# Substitutions in a minibinder against a DUF6504 protein

The target is a DUF6504 domain-containing protein from Nocardiopsaceae, possibly a single domain of it. The site is an exposed β-strand edge, with the adjoining sheet face and loops. All structures and binding effects here are computed, not measured.

Target sequence: MMLRGSVVGRYYGAEVTVVEDEGRPARFVWNGRVYGVRRILEHWVTLRMDWTPARESQAPERRHWRVEAGTAQSQGVYELRHDTATGRWLLSRVWG

Starting binder: MIEPILVYEDDEFKIYRYILNGRVHFLVKPKDEDFPLIVRYVGENPNVRLRVERDDDGEYRADVISLEELI

Predicted complex (target, then binder):
């Protein structure tokens, strides 16, 4: 598979602030800029099978959102990851 | 729950597909004794594909991919 004309960037793990609306990301703040989510393109959830109730933590879901989002000056495709055990959101991928 | 169906296998892992509560799920089972993942797809495309890779911490991760990642 070869990617041309659009750079599929892999950006590991910038923590971001996300404002949710009805359990969906509506806006996020990254590098001091506010991005408005314009459309949710894909959504999926991952769960590691090493989790059991006998472990000390709850089953952490990682909820993944691929979105079209932008500022007044730019628009792009981004992936946000929500770790429900910690409440943290990451900007996990930026598309070209 | 319908029994998982094997949909991909190589020398590193197997991927099974099943439907639970009306949602497509994938079970990613590494062959090297690493921890399995469940992926619950929340969308309308019945032909989604997964990209499975190790992250910087050495754990397997699974991402839903679309045709726009292919040229």
């Amino acid at each position: 598979m070869m990617l041309r004309g659009s750079v599929v960037g892999r950006y590991y793990g910038a923590e971001v602030t996300v404002v949710e609306d009805e359990g969906r990301p509506a806006r996020f703040v990254w590098n001091g800029r506010v991005y408005g989510v314009r459309r949710i393109l894909e959504h999926w959830v991952t769960l590691r099978m090493d989790w059991t109730p006998a472990r000390e933590s709850q089953a952490p879901e990682r909820r993944h959102w691929r979105v079209e989002a932008g500022t007044a000056q730019s628009q792009g495709v981004y992936e946000l990851r929500h770790d429900t055990a910690t409440g943290r959101w990451l900007l996990s991928r930026v598309w070209g | 729950m319908i029994e998982p169906i094997l949909v991909y296998e190589d020398d590193e892992f197997k991927i099974y597909r099943y439907i639970l509560n009306g949602r497509v799920h994938f079970l990613v089972k590494p062959k090297d004794e690493d921890f399995p993942l469940i992926v619950r797809y929340v969308g309308e495309n019945p032909n989604v594909r997964l990209r499975v890779e190790r992250d910087d911490d050495g754990e397997y991760r699974a991402d839903v991919i679309s045709l726009e990642e292919l040229i």

The binder's fourth strand and its flanking loops run along that edge: binder Pro36, Ile38, Arg40 and Val42 form backbone hydrogen bonds with target Met49, Leu47, Val45 and His43, respectively. Its sixth strand lies against target Trp44. Each variant is compared with its parent, the best design at that point.

## 1. Arg40Met, Tyr41Arg

On the fourth strand, binder Arg40 pairs with target Val45 and forms a salt bridge with target Glu61, while binder Tyr41 hydrogen-bonds to target Glu42. The substitutions are predicted to destabilize the complex, and the parent stays.

No reliable pose emerges. Losing both polar side-chain interactions is a possible cause.

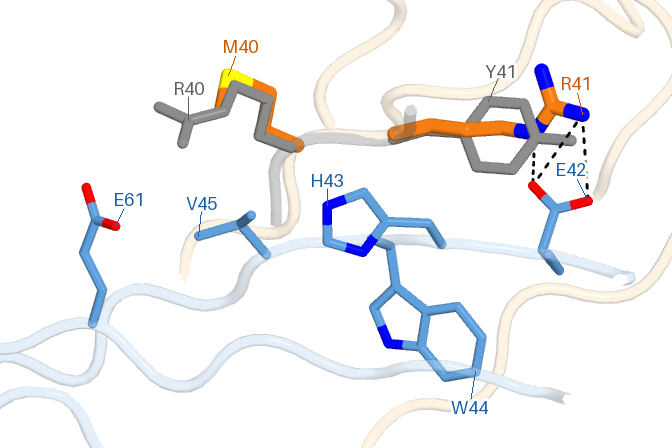
Arg40Met and Tyr41Arg, with old side chains gray, new ones orange, and target residues including Glu42, Val45 and Glu61 blue. Dashes in these pictures mark polar contacts in a single prediction; the text goes by what most predictions agree on, which may be fewer bonds.

## 2. Phe35Asp, Leu37Ile, Tyr41Arg, Val42Ser

Along the pairing segment, binder Phe35, Leu37, Tyr41 and Val42 touch target Asp50, Arg48, Glu42 and His43, respectively. Against the parent, the predicted binding outcome is a loss, and the variant is dropped.

Its placement is uncertain. The new aspartate may repel target Asp50, but the substitutions cannot be separated.

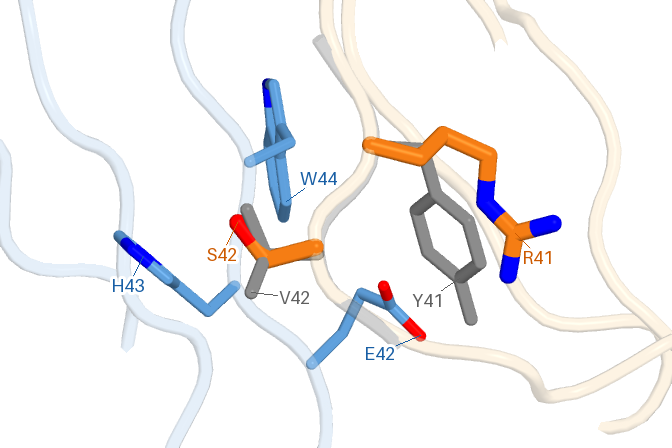
Tyr41Arg and Val42Ser beside target Glu42, His43 and Trp44.

## 3. Phe35His, Ile38Thr, Tyr41Lys, Glu69Met

Binder Ile38 rests against target Leu47 and Met49. Binder Phe35 and Tyr41 touch target Asp50 and Glu42, and binder Glu69 forms a salt bridge with target Arg66. Predicted binding drops sharply, so the parent stands.

The variant has no dependable pose. A smaller, polar threonine may suit the hydrophobic patch poorly.

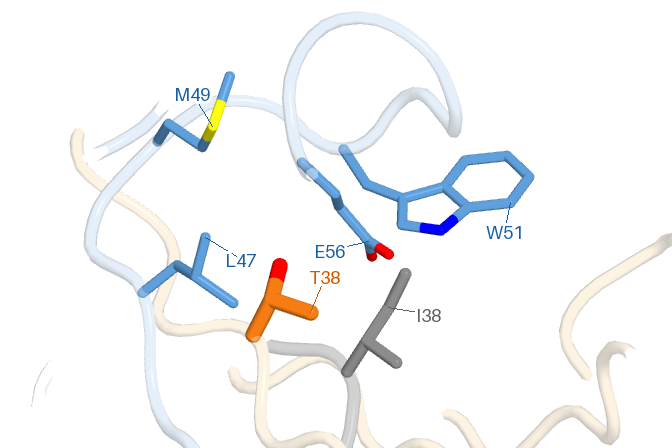
Ile38Thr among target Leu47, Met49, Trp51 and Glu56.

## 4. Arg61Tyr, Asp63Ser

On the sixth strand, binder Arg61 has no steady partner. Binder Asp63 touches target Trp44 and forms a salt bridge with target Arg93, but lies close to target Glu79. The pair stabilizes the modelled complex, and this variant becomes the parent.

Binder Tyr61 settles against target Tyr11, His64 and Ser92 and hydrogen-bonds to target Glu79 and Ser92. Binder Ser63 keeps the tryptophan contact. The tyrosine probably fills an unused, partly polar site, while serine removes a charge repulsion at the cost of a salt bridge.

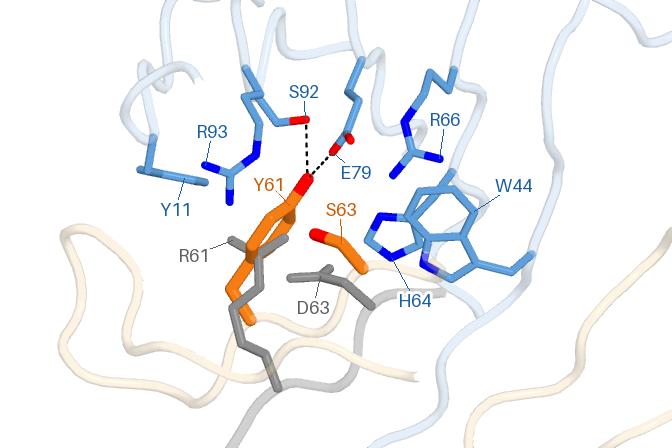
Arg61Tyr and Asp63Ser with target Tyr11, Trp44, His64, Glu79, Ser92 and Arg93.

## 5. Val39Tyr, Glu53Trp, Asp55Ile, Val64Trp

Binder Val39 and Val64 both contact target Trp44. On the fifth strand, binder Glu53 forms a salt bridge with target Arg93, and binder Asp55 touches target Tyr11. The computed binding outcome is a large loss, and nothing is carried forward.

The complex cannot be placed with confidence. Large aromatics replacing the valines may crowd target Trp44.

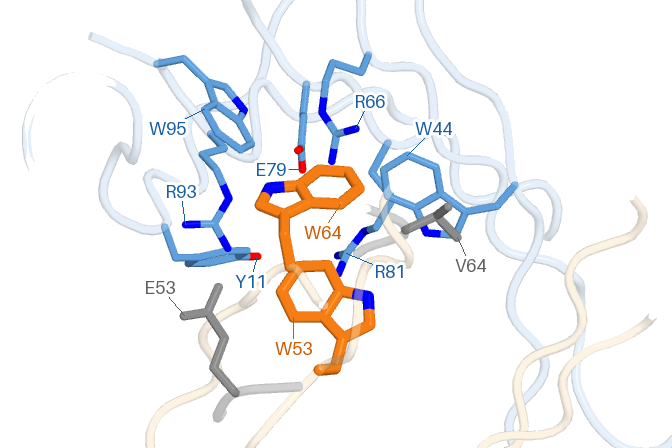
Glu53Trp and Val64Trp, laid onto the parent's pose, near target Trp44, Arg66 and Arg93.

## 6. Ser63Asp, Ile65Ser

Binder Ser63 sits against target Trp44, and binder Ile65 only grazes target Leu3 and Arg66. Modelled binding drops, and the parent is kept.

Binder Asp63 forms salt bridges with target Arg66 and Arg93 but again approaches target Glu79, while binder Ser65 remains peripheral. Binder Val39 and Tyr61 lose packing against target Trp44 and His64, respectively. Repulsion and looser packing may outweigh the added salt bridges.

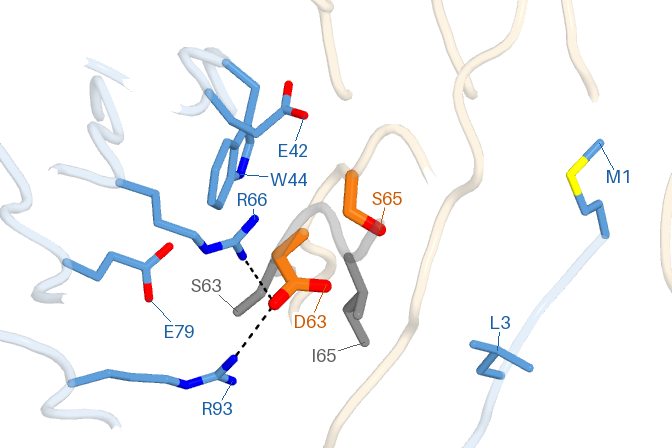
Ser63Asp and Ile65Ser near target Leu3, Trp44, Arg66, Glu79 and Arg93.

## 7. Arg40Leu, Glu59Gln, Tyr61Leu, Ala62Leu

Binder Arg40 and Glu59 form salt bridges with target Glu61 and Arg62. Binder Tyr61 occupies the site around target Ser92, and the backbone of binder Ala62 bonds to target Trp44. The set is predicted to destabilize the complex and is not kept.

Binder Leu40 and Leu62 retain their backbone bonds, but both salt bridges vanish and binder Leu61 merely brushes target Arg93. Leucine apparently cannot replace these polar side-chain interactions.

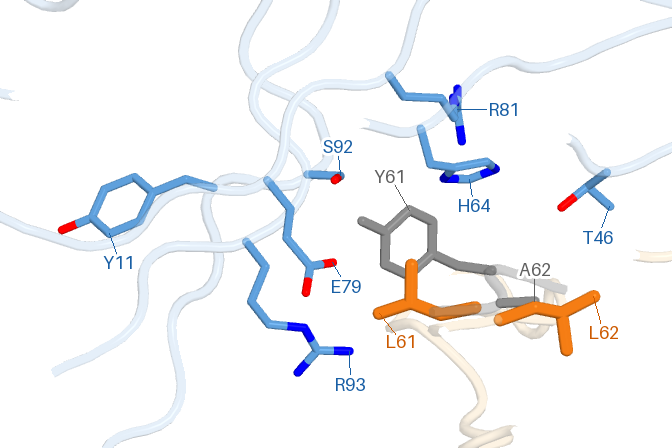
Tyr61Leu and Ala62Leu with target Tyr11, His64, Glu79, Ser92 and Arg93.

## 8. Val39Ser, Arg40Val

Binder Val39 lies against target Trp44 and Thr46, and binder Arg40 engages target Val45 and Glu61. Relative to the parent, which stays, the predicted result is a large loss of binding.

No trustworthy pose results. The shorter side chains probably give up both packing and a salt bridge in the middle of the pairing strand.

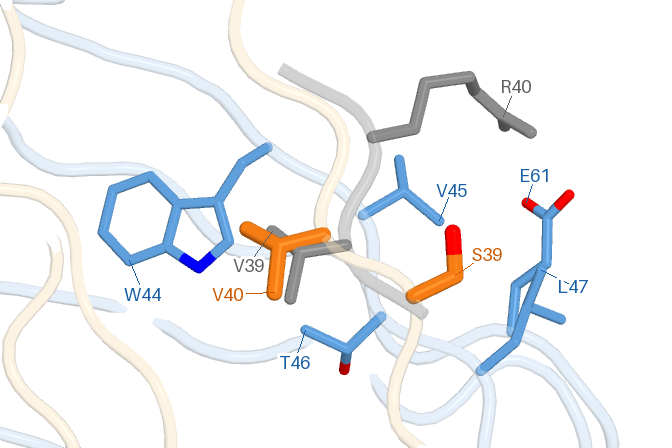
Val39Ser and Arg40Val, laid onto the parent's pose, beside target Trp44, Val45, Thr46 and Glu61.

## 9. Phe35Gly, Arg40Val, Arg51Thr, Ser63Asp

Binder Phe35 covers target Arg48, Met49 and Asp50, and binder Arg40 reaches target Glu61. Binder Arg51 touches target Leu3 near the like-charged target Arg93, and binder Ser63 meets target Trp44. Computed binding falls steeply, and the variant is set aside.

The pose is unresolved. Any relief of arginine repulsion seems outweighed by the lost side chains and the returning aspartate.

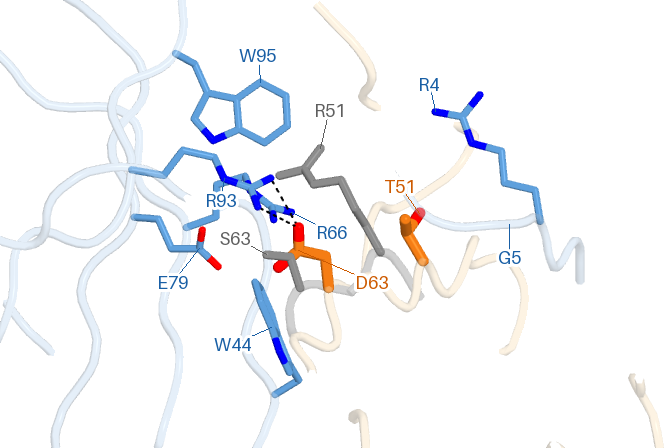
Arg51Thr and Ser63Asp near target Trp44, Arg66, Glu79 and Arg93.

## 10. Ala62Ile, Ser63Leu, Val64Met

These consecutive sixth-strand binder residues all contact target Trp44. Enlarging them strongly destabilizes the predicted complex, so the parent remains.

The pose shifts. Binder Ile62 and Met64 touch target Trp44, but position 62 loses its backbone bond to it, and binder Leu63 lies against target Arg93 instead. Binder Tyr61 loses its hydrogen bond to target Glu79. The added bulk likely displaces the strand.

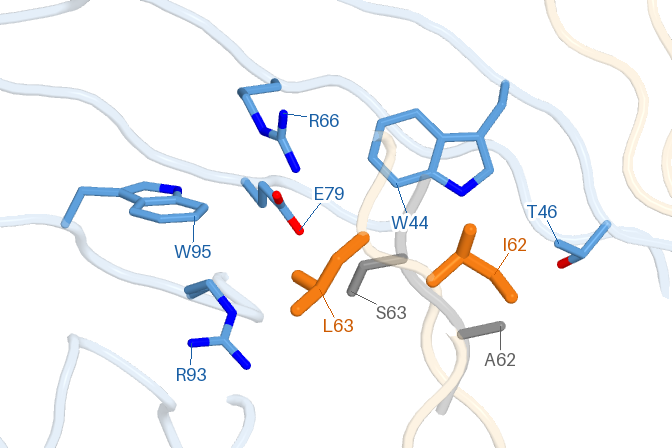
Ser63Leu and Ala62Ile with target Trp44, Thr46, Glu79 and Arg93.

## 11. Tyr18Phe, Leu27Lys, Phe35Tyr, Ser63Asp

Binder Tyr18 and Leu27 have no steady target contact. Binder Phe35 spans target Arg48 to Asp50, and binder Ser63 touches target Trp44. The expected binding outcome is a loss, leaving the parent in place.

Binder Phe18 reaches target Trp51, binder Lys27 finds no partner, and binder Tyr35 loses target Arg48. Binder Asp63 regains its salt bridge to target Arg93, while binder Tyr61 loses target Ser92. Repulsion between the aspartate and target Glu79 is again a plausible contributor.

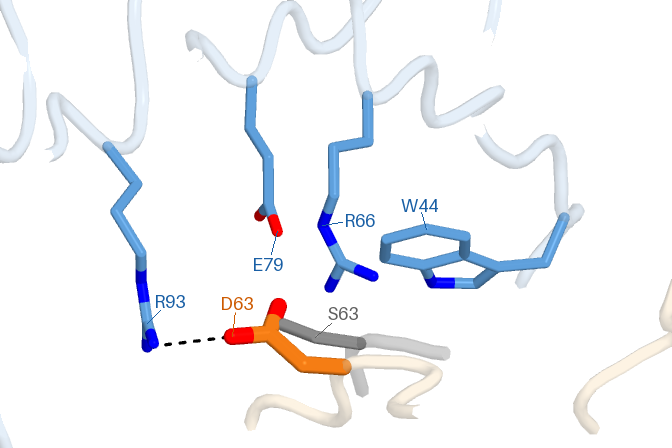
Ser63Asp among target Trp44, Arg66, Glu79 and Arg93.

## 12. Leu20Lys, His25Tyr, Phe35Leu

Binder Leu20 and His25, on the second and third strands, lack steady partners, while binder Phe35 lies over target Arg48 to Asp50. Predicted binding rises, and this variant becomes the parent.

Binder Leu35 contacts target Arg48 and Met49 and adds a backbone hydrogen bond to that arginine. Binder Lys20 and Tyr25 only skim the loop around target Glu56, but binder Pro4 and Tyr18 now engage target Trp51. A closer fit to this loop may explain the gain, though no single substitution can be credited.

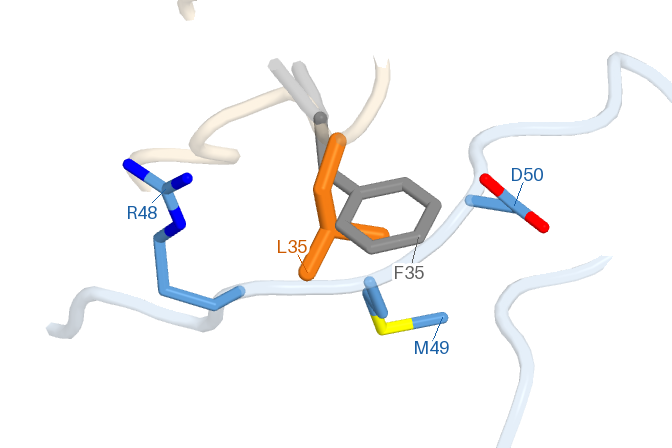
Phe35Leu beside target Arg48, Met49 and Asp50.

## 13. Leu35Asp, Ile38Pro

Binder Leu35 contacts target Arg48 and Met49, and binder Ile38 nestles among target Leu47, Met49 and Trp51. The substitutions greatly destabilize the modelled complex and are discarded.

The binder moves, and its Asp35 scarcely reaches target Met49. Binder Pro38 keeps a backbone bond to target Leu47, but target Trp51 loses contact with binder positions 4, 18 and 38. Proline lacks an amide hydrogen and may distort the strand, while aspartate gives up nonpolar packing.

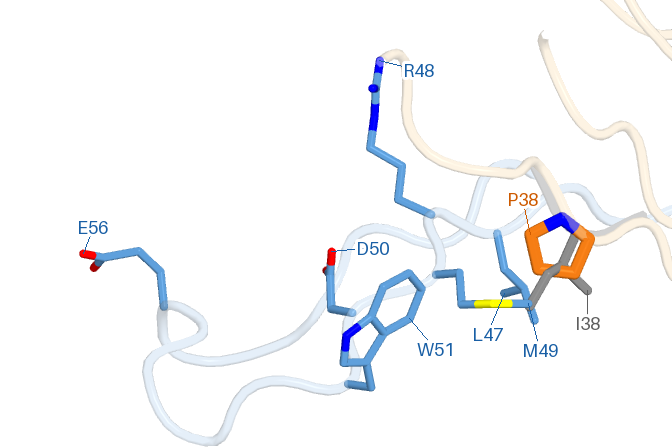
Ile38Pro with target Leu47, Met49 and Trp51.

## 14. Leu27His, Val52Leu, Glu53Gln, Arg54Trp

Binder Leu27 touches target Trp51, and binder Glu53 forms salt bridges with target Arg10 and Arg93. Binder Val52 and Arg54 graze the target's N-terminal segment. The predicted outcome is a large binding loss, and the parent holds.

No pose is reliable. Neutralizing the glutamate and putting a polar ring beside target Trp51 could both contribute.

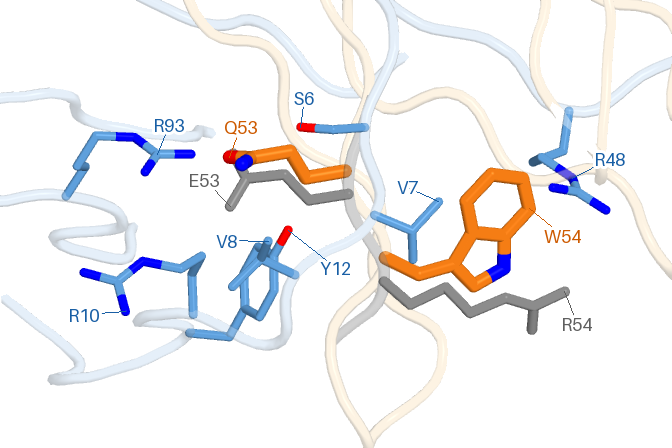
Glu53Gln and Arg54Trp, laid onto the parent's pose, near target Val7, Arg10 and Arg93.

## 15. Leu35Lys, Glu69Lys

In the binder's loops, Leu35 rests on target Arg48 and Met49, and Glu69 forms a salt bridge with target Arg66. Computed binding drops sharply, so neither substitution is kept.

In a shifted pose, binder Lys35 retains the backbone bond but loses the packing, and binder Lys69 only brushes target Leu41. Both lysines replace partners of target arginines, so repulsion is a likely factor.

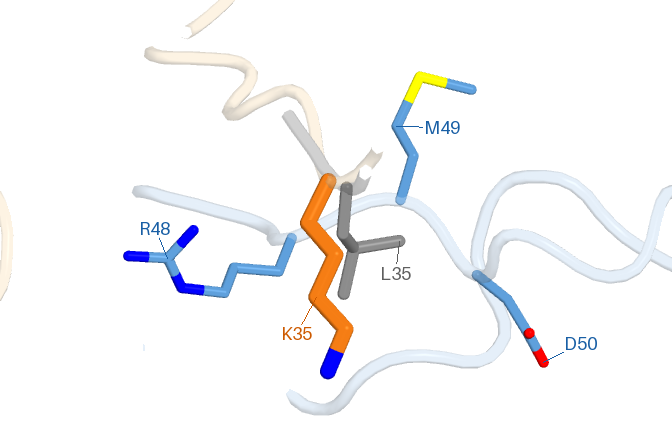
Leu35Lys beside target Arg48, Met49 and Asp50.

## 16. Pro4Leu, Asp34Pro, Val42Glu, Asp57Glu

All are binder loop positions: Pro4 touches target Trp51, Asp34 grazes target Asp50, Val42 pairs with target His43, and Asp57 has no steady partner. The set is predicted to stabilize the complex and is carried forward.

The pose shifts. Binder Leu4 keeps the tryptophan contact, and binder Glu42 keeps its pairing while adding contact with target Val45. Binder Pro34 and Glu57 remain peripheral. Binder Ile2 now meets target Pro53, and binder Asp55 and Tyr61 meet target Tyr11. Broader packing may be responsible, but the contacts do not single out a substitution.

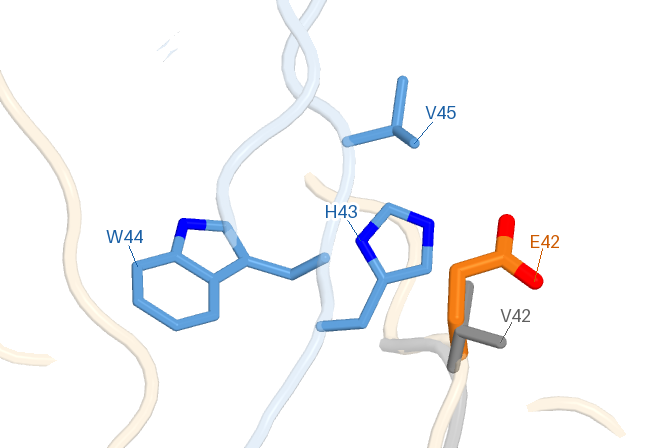
Val42Glu with target His43, Trp44 and Val45.

## 17. Leu37Asp, Arg40Ile

Binder Leu37 lies against target Thr46 and Arg48, and binder Arg40 engages target Val45 and Glu61. The modelled binding outcome is a large loss, and the parent is retained.

The variant has no convincing pose. Losing leucine's packing together with the salt bridge probably undermines the pairing strand.

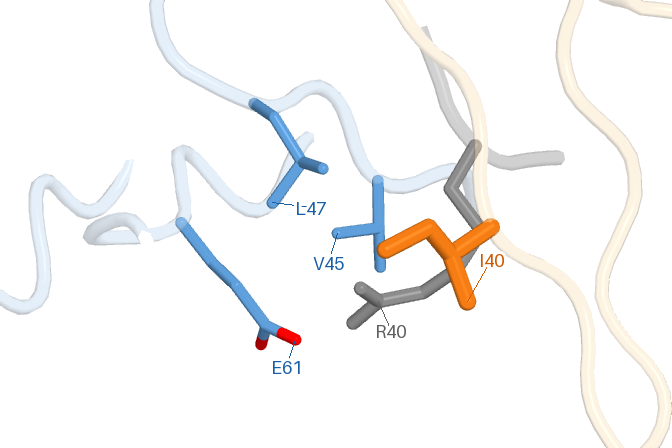
Arg40Ile near target Val45, Leu47 and Glu61.

## The best design

Variant 16 is the best overall, with a confidently modelled interface and far better predicted binding than the start. It carries Pro4Leu, Leu20Lys, His25Tyr, Asp34Pro, Phe35Leu, Val42Glu, Asp57Glu, Arg61Tyr and Asp63Ser.

Final binder: MIELILVYEDDEFKIYRYIKNGRVYFLVKPKDEPLPLIVRYEGENPNVRLRVERDDEGEYYASVISLEELI

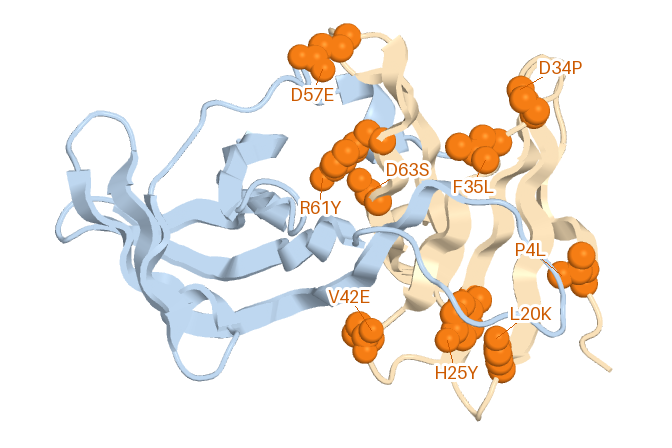
The whole final complex, with the target pale blue, the binder pale orange, and side chains that differ from the start as orange spheres.

## What this target wants

The predictions favor a binder strand paired with the target edge from His43 to Met49. On the binder, that means nonpolar Leu35, Leu37, Ile38 and Val39, with Arg40 reaching target Glu61 and Tyr41 bonding to target Glu42. Binder Leu4, Tyr18 and Leu27 join Ile38 around target Trp51.

On the sheet face, they favor an aromatic that can hydrogen-bond at binder position 61, compact neutral residues at 62 to 64 against target Trp44, and an acid at 53 facing target Arg93.

They disfavor bulk around target Trp44, aspartate at binder position 63 despite its salt bridges, a charge at 35, loss of the arginine at 40, and polar residues or proline within 37 to 39. Every variant combines substitutions, so these preferences are inferences, firmest where a pattern recurs.